Biochemist: Which surface of the target does this nanobody cover? The target is an Immunity protein 35 domain-containing protein from Actinomycetes, possibly just one domain of it.

Target sequence: MLTEDEARGLVLKELAQPAREMNLDHAISRVETVSFGWVFYWCARQDIGRPAGRRPTLGGNGPFLVDRENGRLIRTATSKPVAQQITDYERRLRHEAHARNAAAKHAVQQ

Starting nanobody: QVQLVESGGGLVQAGGSLRLSCAASGITDSLLIMAWYRQDPGKQRALVARIIRDFLKSYDDSVKGRFTISRDNAKNTVHLQMNSLKPEDTAVYYCNAKDGSTNADYWGQGTQVTVSS

This is the structural model for those sequences.
Amino acid sequence: MLTEDEARGLVLKELAQPAREMNLDHAISRVETVSFGWVFYWCARQDIGRPAGRRPTLGGNGPFLVDRENGRLIRTATSKPVAQQITDYERRLRHEAHARNAAAKHAVQQ
Amino acid sequence: QVQLVESGGGLVQAGGSLRLSCAASGITDSLLIMAWYRQDPGKQRALVARIIRDFLKSYDDSVKGRFTISRDNAKNTVHLQMNSLKPEDTAVYYCNAKDGSTNADYWGQGTQVTVSS
């Protein structure tokens, strides 16, 4: 399984290319632990510590989901709540686990 | 499906070096994590080194500075360069890969490393 530091490294790699292209410095602003791994929120570095109510430099920057088991990195869409996208990914994992178990059971019985 | 085949194990004197190789075959396009594990008799497999994609490397504390994991540009082969080997490094070493598309785990057959004093 990944560590949080490894997951952070994956997210920072993803943030580096857009930051250079936009001539902006991107930073991770908050990390939440979830059942499958982490949620990494990010912003322009100059927005770190920004007072509530002040307009951020970037809009529409969905957080990243990182799966600790497989290293998947998912950039969330801005068209859905983050909580829903977390739930959607948890459902995907349950479906994949059921499919693997069914395939393994079929292979043994043949 | 993915098959992993280890090679490069053997007998070496303490202070020597070995290079383990793991060749992945089959549908390998989405192997996001590749790793080396070791197993001592009667124990669970323990992580030795991991490479995520082709750049994020991590190591067990006992091997830092002595072992180096690497992955080639095709991402089908992973290596473990084992330097300054000690008798305590004696174990069966297994290659492991995690498929990001299917969330499946794959294991190789293992290769014996024996370090004599």
């Amino acid at each position: 399984m990944l560590t949080e530091d490894e997951a952070r490294g994956l997210v920072l790699k993803e943030l580096a290319q857009p930051a250079r292209e936009m001539n902006l410095d991107h930073a991770i602003s908050r990390v939440e632990t979830v059942s499958f791994g982490w949620v990494f929120y990010w912003c322009a570095r100059q927005d770190i510590g920004r007072p509530a109510g002040r307009r951020p430099t970037l809009g529409g920057n969905g957080p990243f989901l990182v799966d600790r088991e497989n290293g998947r990195l998912i950039r969330t869409a801005t068209s859905k709540p983050v909580a829903q996208q977390i739930t959607d990914y948890e459902r995907r994992l349950r479906h994949e686990a059921h499919a693997r178990n069914a395939a393994a059971k079929h292979a043994v019985q043949q | 499906q993915v098959q992993l085949v280890e090679s490069g194990g053997g007998l070496v004197q303490a202070g020597g070096s070995l290079r383990l190789s793991c060749a992945a075959s089959g549908i390998t396009d989405s192997l996001l994590i590749m790793a080396w594990y070791r197993q001592d008799p009667g124990k669970q497999r323990a992580l030795v080194a991991r490479i995520i994609r082709d750049f994020l490397k991590s190591y067990d504390d006992s091997v830092k500075g002595r072992f180096t994991i690497s992955r080639d540009n095709a991402k089908n082969t992973v290596h473990l360069q084992m330097n300054s080997l000690k008798p305590e490094d004696t174990a069966v070493y297994y290659c492991n890969a995690k498929d990001g598309s299917t969330n499946a785990d794959y294991w190789g057959q293992g290769t014996q490393v024996t370090v004599s004093s």

Structural biologist: It covers the target's N-terminal M1 and L2, a helix face bearing E6, G9, L10 and K13, and a loop and strand around N70 and R72, reaching as far as helical R100. The structures and every change in binding come from prediction, with none of it measured. Numbering runs sequentially along each chain rather than by an antibody scheme. Each mutant is made from and compared with the template, the best design so far.

Biochemist: In the binder's CDR3, K98 rests against target N70. What does K98->N do?

Structural biologist: It is predicted to weaken binding, and the mutant cannot be placed reliably on the target. Asparagine lacks the positive charge and may be too short to reach the loop as lysine does. The starting design remains the template.

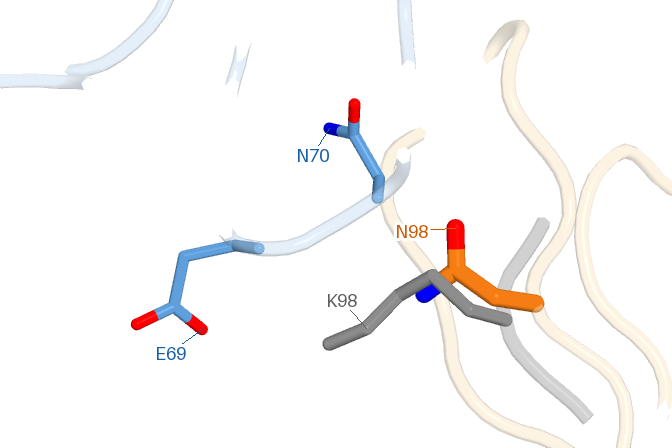
K98->N near target E69 and N70, with the old side chain gray, the new one orange and target residues blue. These views use one predicted model apiece and draw its polar contacts as dashes; only those that persist from model to model count as bonds in the text.

Biochemist: L56 in CDR2 lies against E6, G9 and L10 of the target helix. How does L56->Y fare?

Structural biologist: That is a predicted loss, with no dependable picture of the new contacts. Target G9 has no side chain, which lets the binder come close, and a rigid aromatic ring may fit poorly so near the helix.

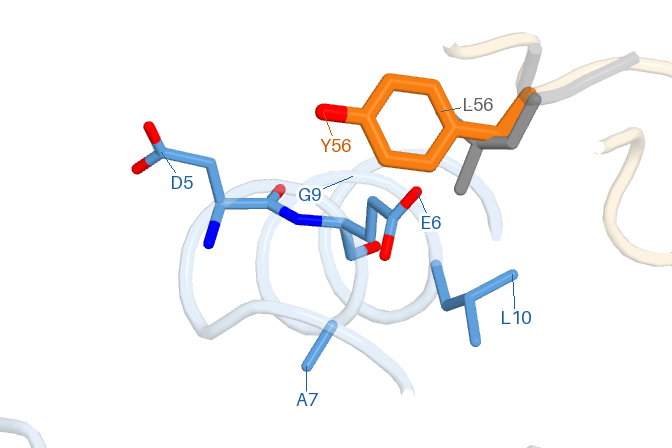
L56->Y beside target E6, G9 and L10.

Biochemist: N103 in CDR3 touches target N70 and hydrogen-bonds to it. What about N103->G?

Structural biologist: Binding is predicted to weaken. The mutant's position is uncertain, but glycine has no side chain to make that bond and may also loosen the loop.

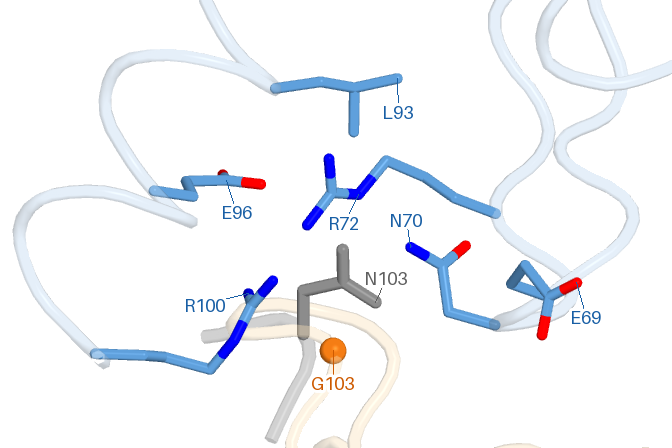
N103->G among target N70, R72, E96 and R100.

Biochemist: Back at the binder's leucine on target E6, G9 and L10, what happens with L56->T?

Structural biologist: A predicted loss, without a trustworthy bound structure. Threonine is shorter and more polar, so it probably covers less of the helix.

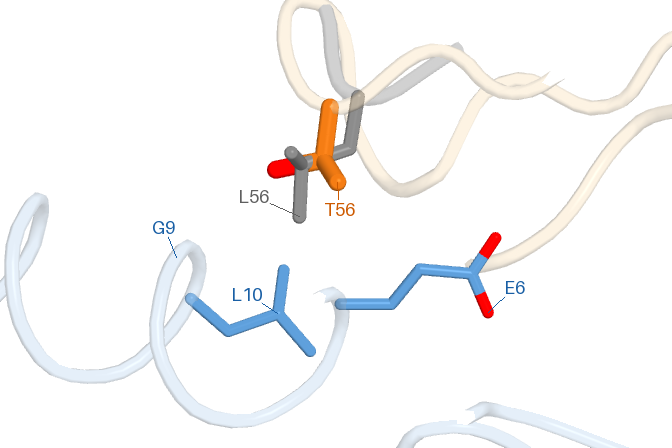
L56->T beside target E6, G9 and L10.

Biochemist: D99 in CDR3 makes no consistent contact with the target. What comes of D99->S?

Structural biologist: It gives a predicted gain and becomes the template. Serine only grazes target N70, so contacts don't explain the result. Removing a negative charge in the general vicinity of target E69 could help.

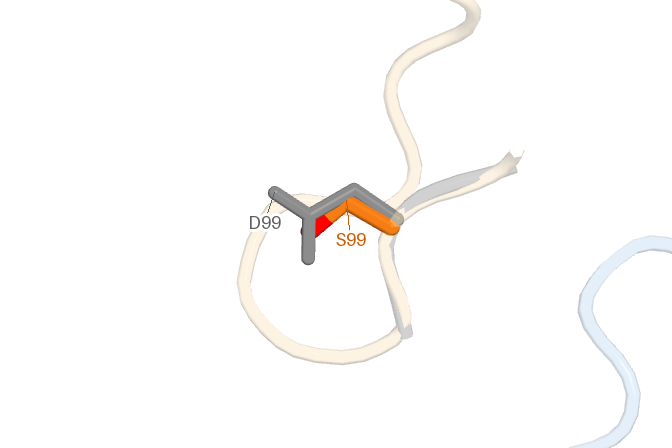
D99->S, with no target residue close enough to draw.

Biochemist: On that template, what does L56->H do where the leucine meets target E6, G9 and L10?

Structural biologist: It is predicted to weaken binding sharply. No reliable arrangement emerges, though a polar ring seems a poor substitute for an aliphatic chain against target L10.

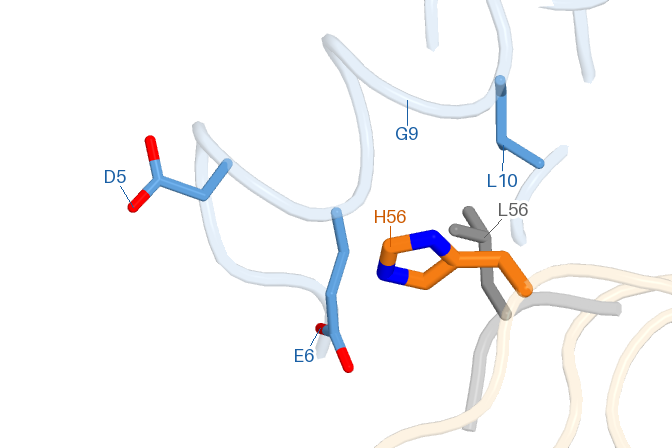
L56->H near target D5, E6, G9 and L10.

Biochemist: S58 in CDR2 hydrogen-bonds to target E6. What follows from S58->G?

Structural biologist: Binding is predicted to strengthen, and the mutation is kept. Glycine has only a faint contact with target E6, so the serine's bond appears dispensable. Extra room or backbone freedom might let neighbouring residues settle better.

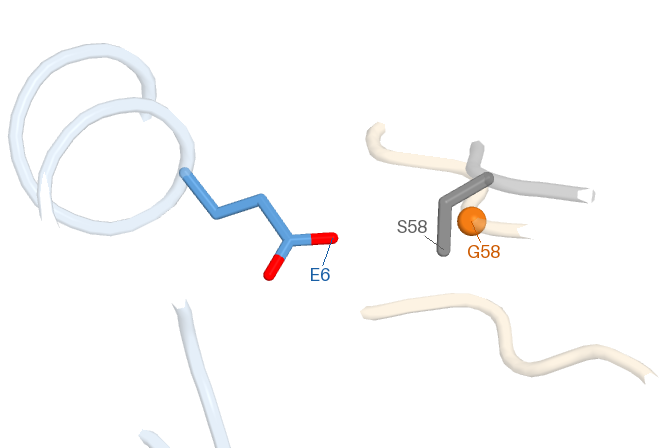
S58->G beside target E6.

Biochemist: In this template, R53 of CDR2 hydrogen-bonds to the backbone of target G71. And R53->N?

Structural biologist: The predicted loss is large, and the binding geometry is unresolved. Asparagine can donate hydrogen bonds, but probably cannot span the distance to that strand.

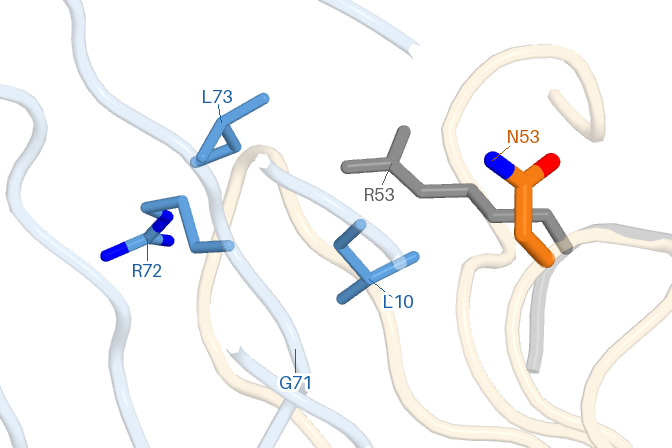
R53->N near target L10, G71, R72 and L73.

Biochemist: In CDR1, S30 has no lasting target contact, while L32 leans on target R72. What does S30->D + L32->N give?

Structural biologist: A predicted gain, so both enter the template. The binder's N32 hydrogen-bonds to the backbone of target N70 and G71 and sits against G71, while its R53 gains contact with target L10. The binder's D30 still has no regular partner. An amide plausibly suits this exposed backbone better than leucine, but neither mutation is tested alone, so the credit belongs to the pair.

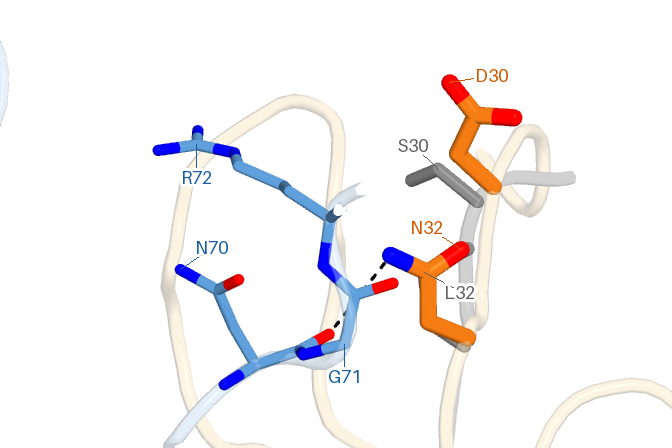
S30->D + L32->N, with target N70, G71 and R72.

Biochemist: I33 in CDR1 sits against target L2 and N70, and F55 in CDR2 against target L10 and K13. What is the result of I33->V + F55->L?

Structural biologist: A large predicted loss, and the mutant has no convincing placement on the target. Both side chains stay hydrophobic but shrink, so they may leave gaps over the two target leucines. Because they change together, I cannot say whether one mutation or both are responsible.

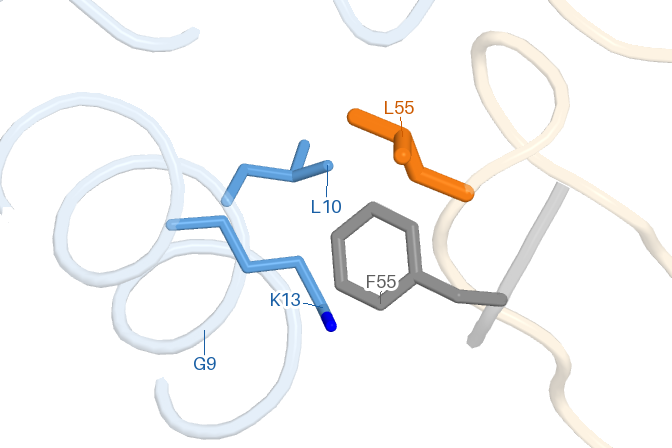
F55->L beside target G9, L10 and K13.

Biochemist: The binder's K98 now only brushes target E69 and N70. How does K98->N fare in this setting?

Structural biologist: It is predicted to weaken binding greatly. Asparagine keeps a slight contact with target N70, but the binder's N32 no longer lies against target G71, its I33 leaves target L2, and its R50 loses a hydrogen bond to the backbone of target M1. The lysine may help position the whole binding face, perhaps through attraction to target E69. That would fit the predicted loss from this mutation in both templates.

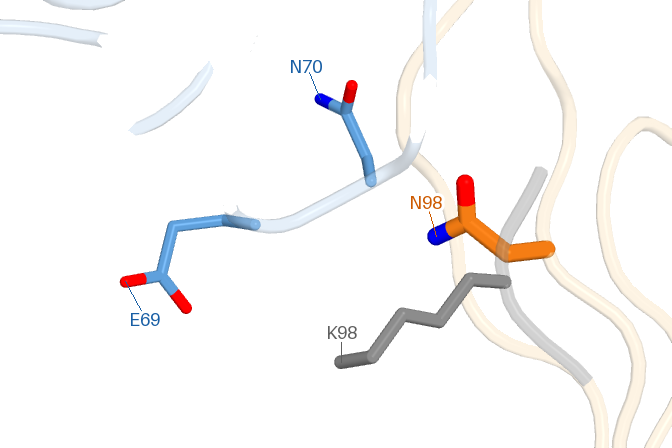
K98->N next to target E69 and N70.

Biochemist: S101 in CDR3 uses its backbone to hydrogen-bond to target R72. What does S101->K bring?

Structural biologist: A predicted loss. The lysine's backbone keeps that bond and adds one to target R92, but elsewhere the binder's N32, I33 and R53 lose their packing against target G71, L2 and L10, respectively. A long, positive side chain near target arginines may nudge the binder out of place, costing more than the new bond returns.

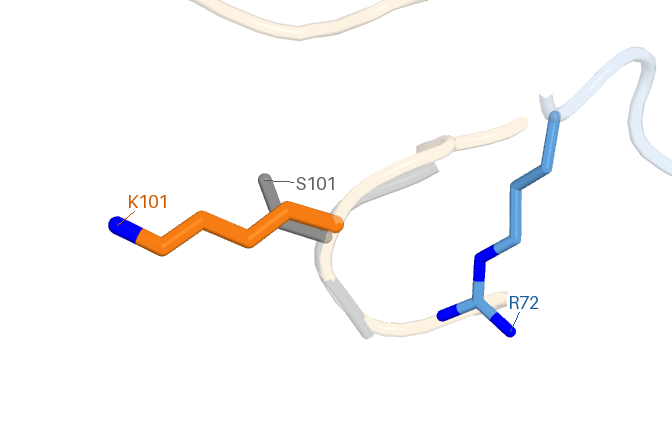
S101->K beside target R72.

Biochemist: Its neighbour in the binder, T102, makes only glancing contact with target R72 and E96. What about T102->D?

Structural biologist: This is predicted to strengthen binding, and it joins the template. Aspartate touches the same two residues just as lightly, and the binder's S101 loses its backbone bond to target R72, so the contacts offer no clear explanation. A negative charge may suit a region that holds target R72, R92 and R100, even without a steady salt bridge.

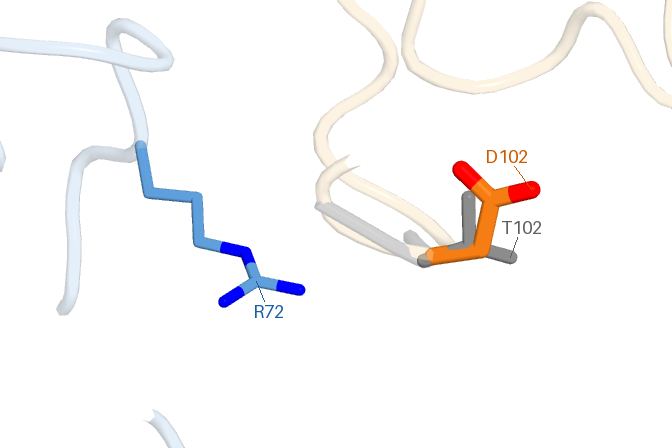
T102->D near target R72.

Biochemist: That leaves the binder's S101 just skimming target R72 and R92. How does S101->F compare?

Structural biologist: Predicted binding is essentially unchanged, so the template keeps serine. Phenylalanine has the same marginal contacts with both arginines. The position seems to have room for bulk, which suggests that lysine's difficulty has more to do with charge than size.

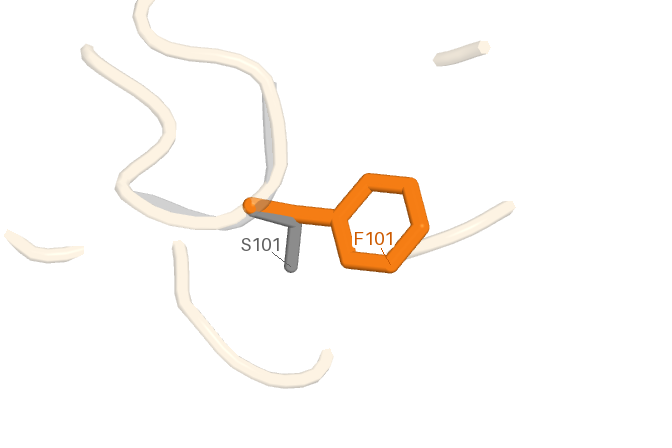
S101->F, with no target residue near enough to be shown.

Biochemist: In the current template, L56 of CDR2 rests on target E6 and L10. What happens with L56->M?

Structural biologist: The prediction is about level, and leucine stays. Methionine lies against target E6, G9 and L10. Like leucine, it is nonpolar and has no ring, so it can probably follow the helix surface in a way that tyrosine, histidine and threonine cannot.

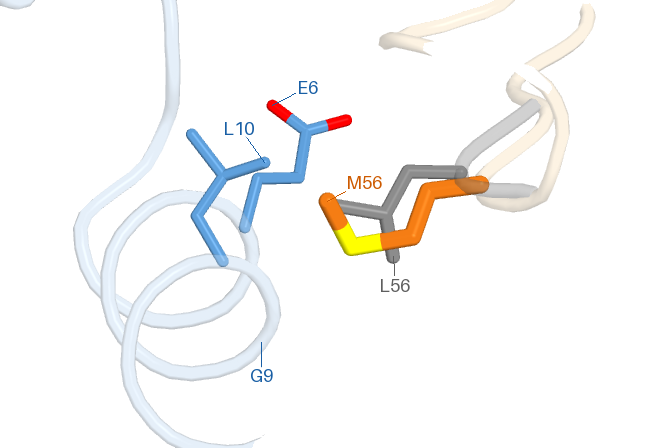
L56->M alongside target E6, G9 and L10.

Biochemist: Next to it, the binder's F55 covers target G9, L10 and K13. What does F55->W do?

Structural biologist: It is predicted to weaken binding. Tryptophan covers the same residues, but the binder's R53 comes away from target L10 and its D54 loses a salt bridge with target K13. The larger ring may fit only by displacing its neighbours in CDR2.

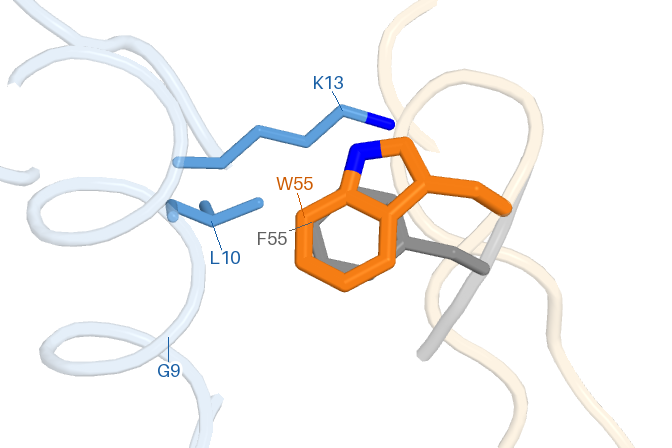
F55->W against target G9, L10 and K13.

Biochemist: G100 in CDR3 makes a backbone hydrogen bond to target R72. What follows from G100->P?

Structural biologist: A steep predicted loss. Proline lies against target N70 and R72, and its backbone bonds to N70 instead. The binder's R53 gains a salt bridge with target E14 but gives up its bond to the backbone of target G71. The binder's D54 also loses its salt bridge with target K13, and its N103 no longer rests on target N70. Proline restricts the backbone and has no amide hydrogen to donate, so it probably reshapes CDR3, with effects that spread to CDR2.

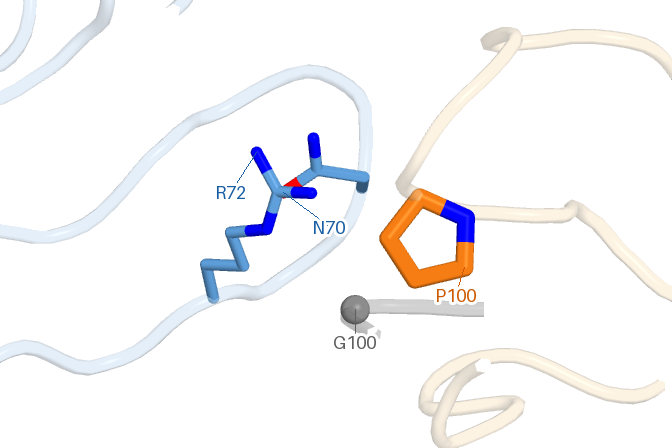
G100->P near target N70 and R72.

Biochemist: The binder's R53 both touches target L10 and hydrogen-bonds to the backbone of target G71. How does R53->L turn out?

Structural biologist: Binding is predicted to weaken markedly. Leucine keeps the contact with target L10 but cannot make the hydrogen bond, and the binder's N103 loses its packing against target N70. Taken with the asparagine mutant, this suggests that the position needs both length and a polar tip, which arginine supplies together.

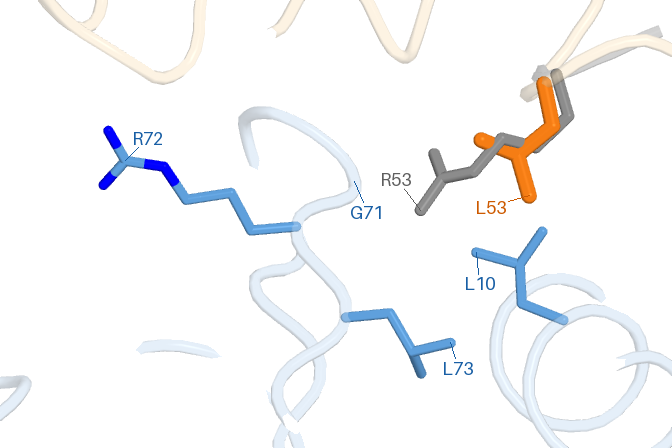
R53->L among target L10, G71, R72 and L73.

Biochemist: R50 in CDR2 hydrogen-bonds to the backbone of target M1 and forms a salt bridge with target E6. And R50->F?

Structural biologist: That brings a large predicted loss, and it is unclear how the mutant would sit. Phenylalanine can provide neither interaction, and it may leave target E6 partly buried without a compensating charge. The template keeps arginine.

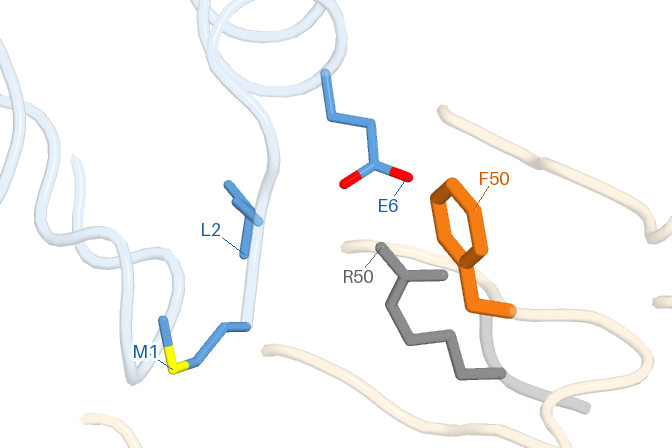
R50->F near target M1, L2 and E6.

Biochemist: Which design comes out best overall?

Structural biologist: The one carrying S30->D + L32->N + S58->G + D99->S + T102->D. It shows a large predicted gain over the starting nanobody, and its interface is modelled with confidence.

Final nanobody: QVQLVESGGGLVQAGGSLRLSCAASGITDDLNIMAWYRQDPGKQRALVARIIRDFLKGYDDSVKGRFTISRDNAKNTVHLQMNSLKPEDTAVYYCNAKSGSDNADYWGQGTQVTVSS

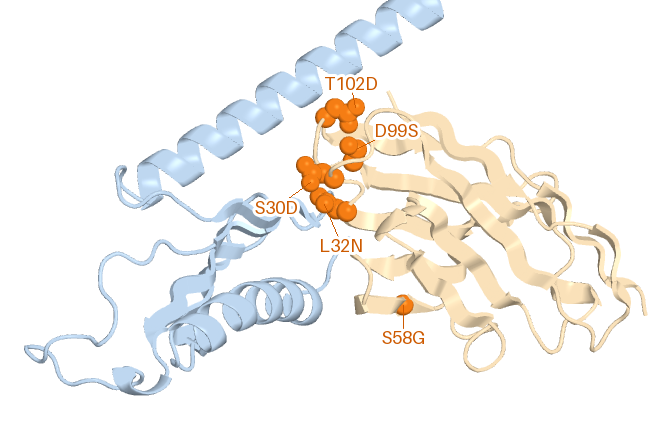
The whole final complex, with the target pale blue, the binder pale orange and the side chains that differ from the start as orange spheres.

Biochemist: So what does this target want from a binder?

Structural biologist: The predictions favor a closely fitted hydrophobic patch bordered by polar anchors. The binder's I33, I52, F55 and L56 cover target L2 and the helix face around L10. Binder position 56 does best with leucine or methionine, and position 55 prefers phenylalanine to tryptophan. Two binder arginines appear to hold the patch in place, R50 reaching target M1 and E6, and R53 reaching target L10 and the backbone of G71. The binder's D54 adds a salt bridge with target K13.

Along the target's loop and strand from N70 to R72, the favored design offers amides at binder positions 32 and 103 and a glycine at 100, with lysine retained at 98. The predictions also prefer glycine at 58, serine at 99 and aspartate at 102, although these hardly touch the target.

They disfavor replacing either anchoring arginine with a shorter or nonpolar residue, putting a ring or a small polar side chain at binder position 56, and shrinking 33 and 55 together. In CDR3, they argue against asparagine at 98, proline at 100, lysine at 101 and glycine at 103. Throughout, a new local contact is not expected to help if it unseats the rest of the interface.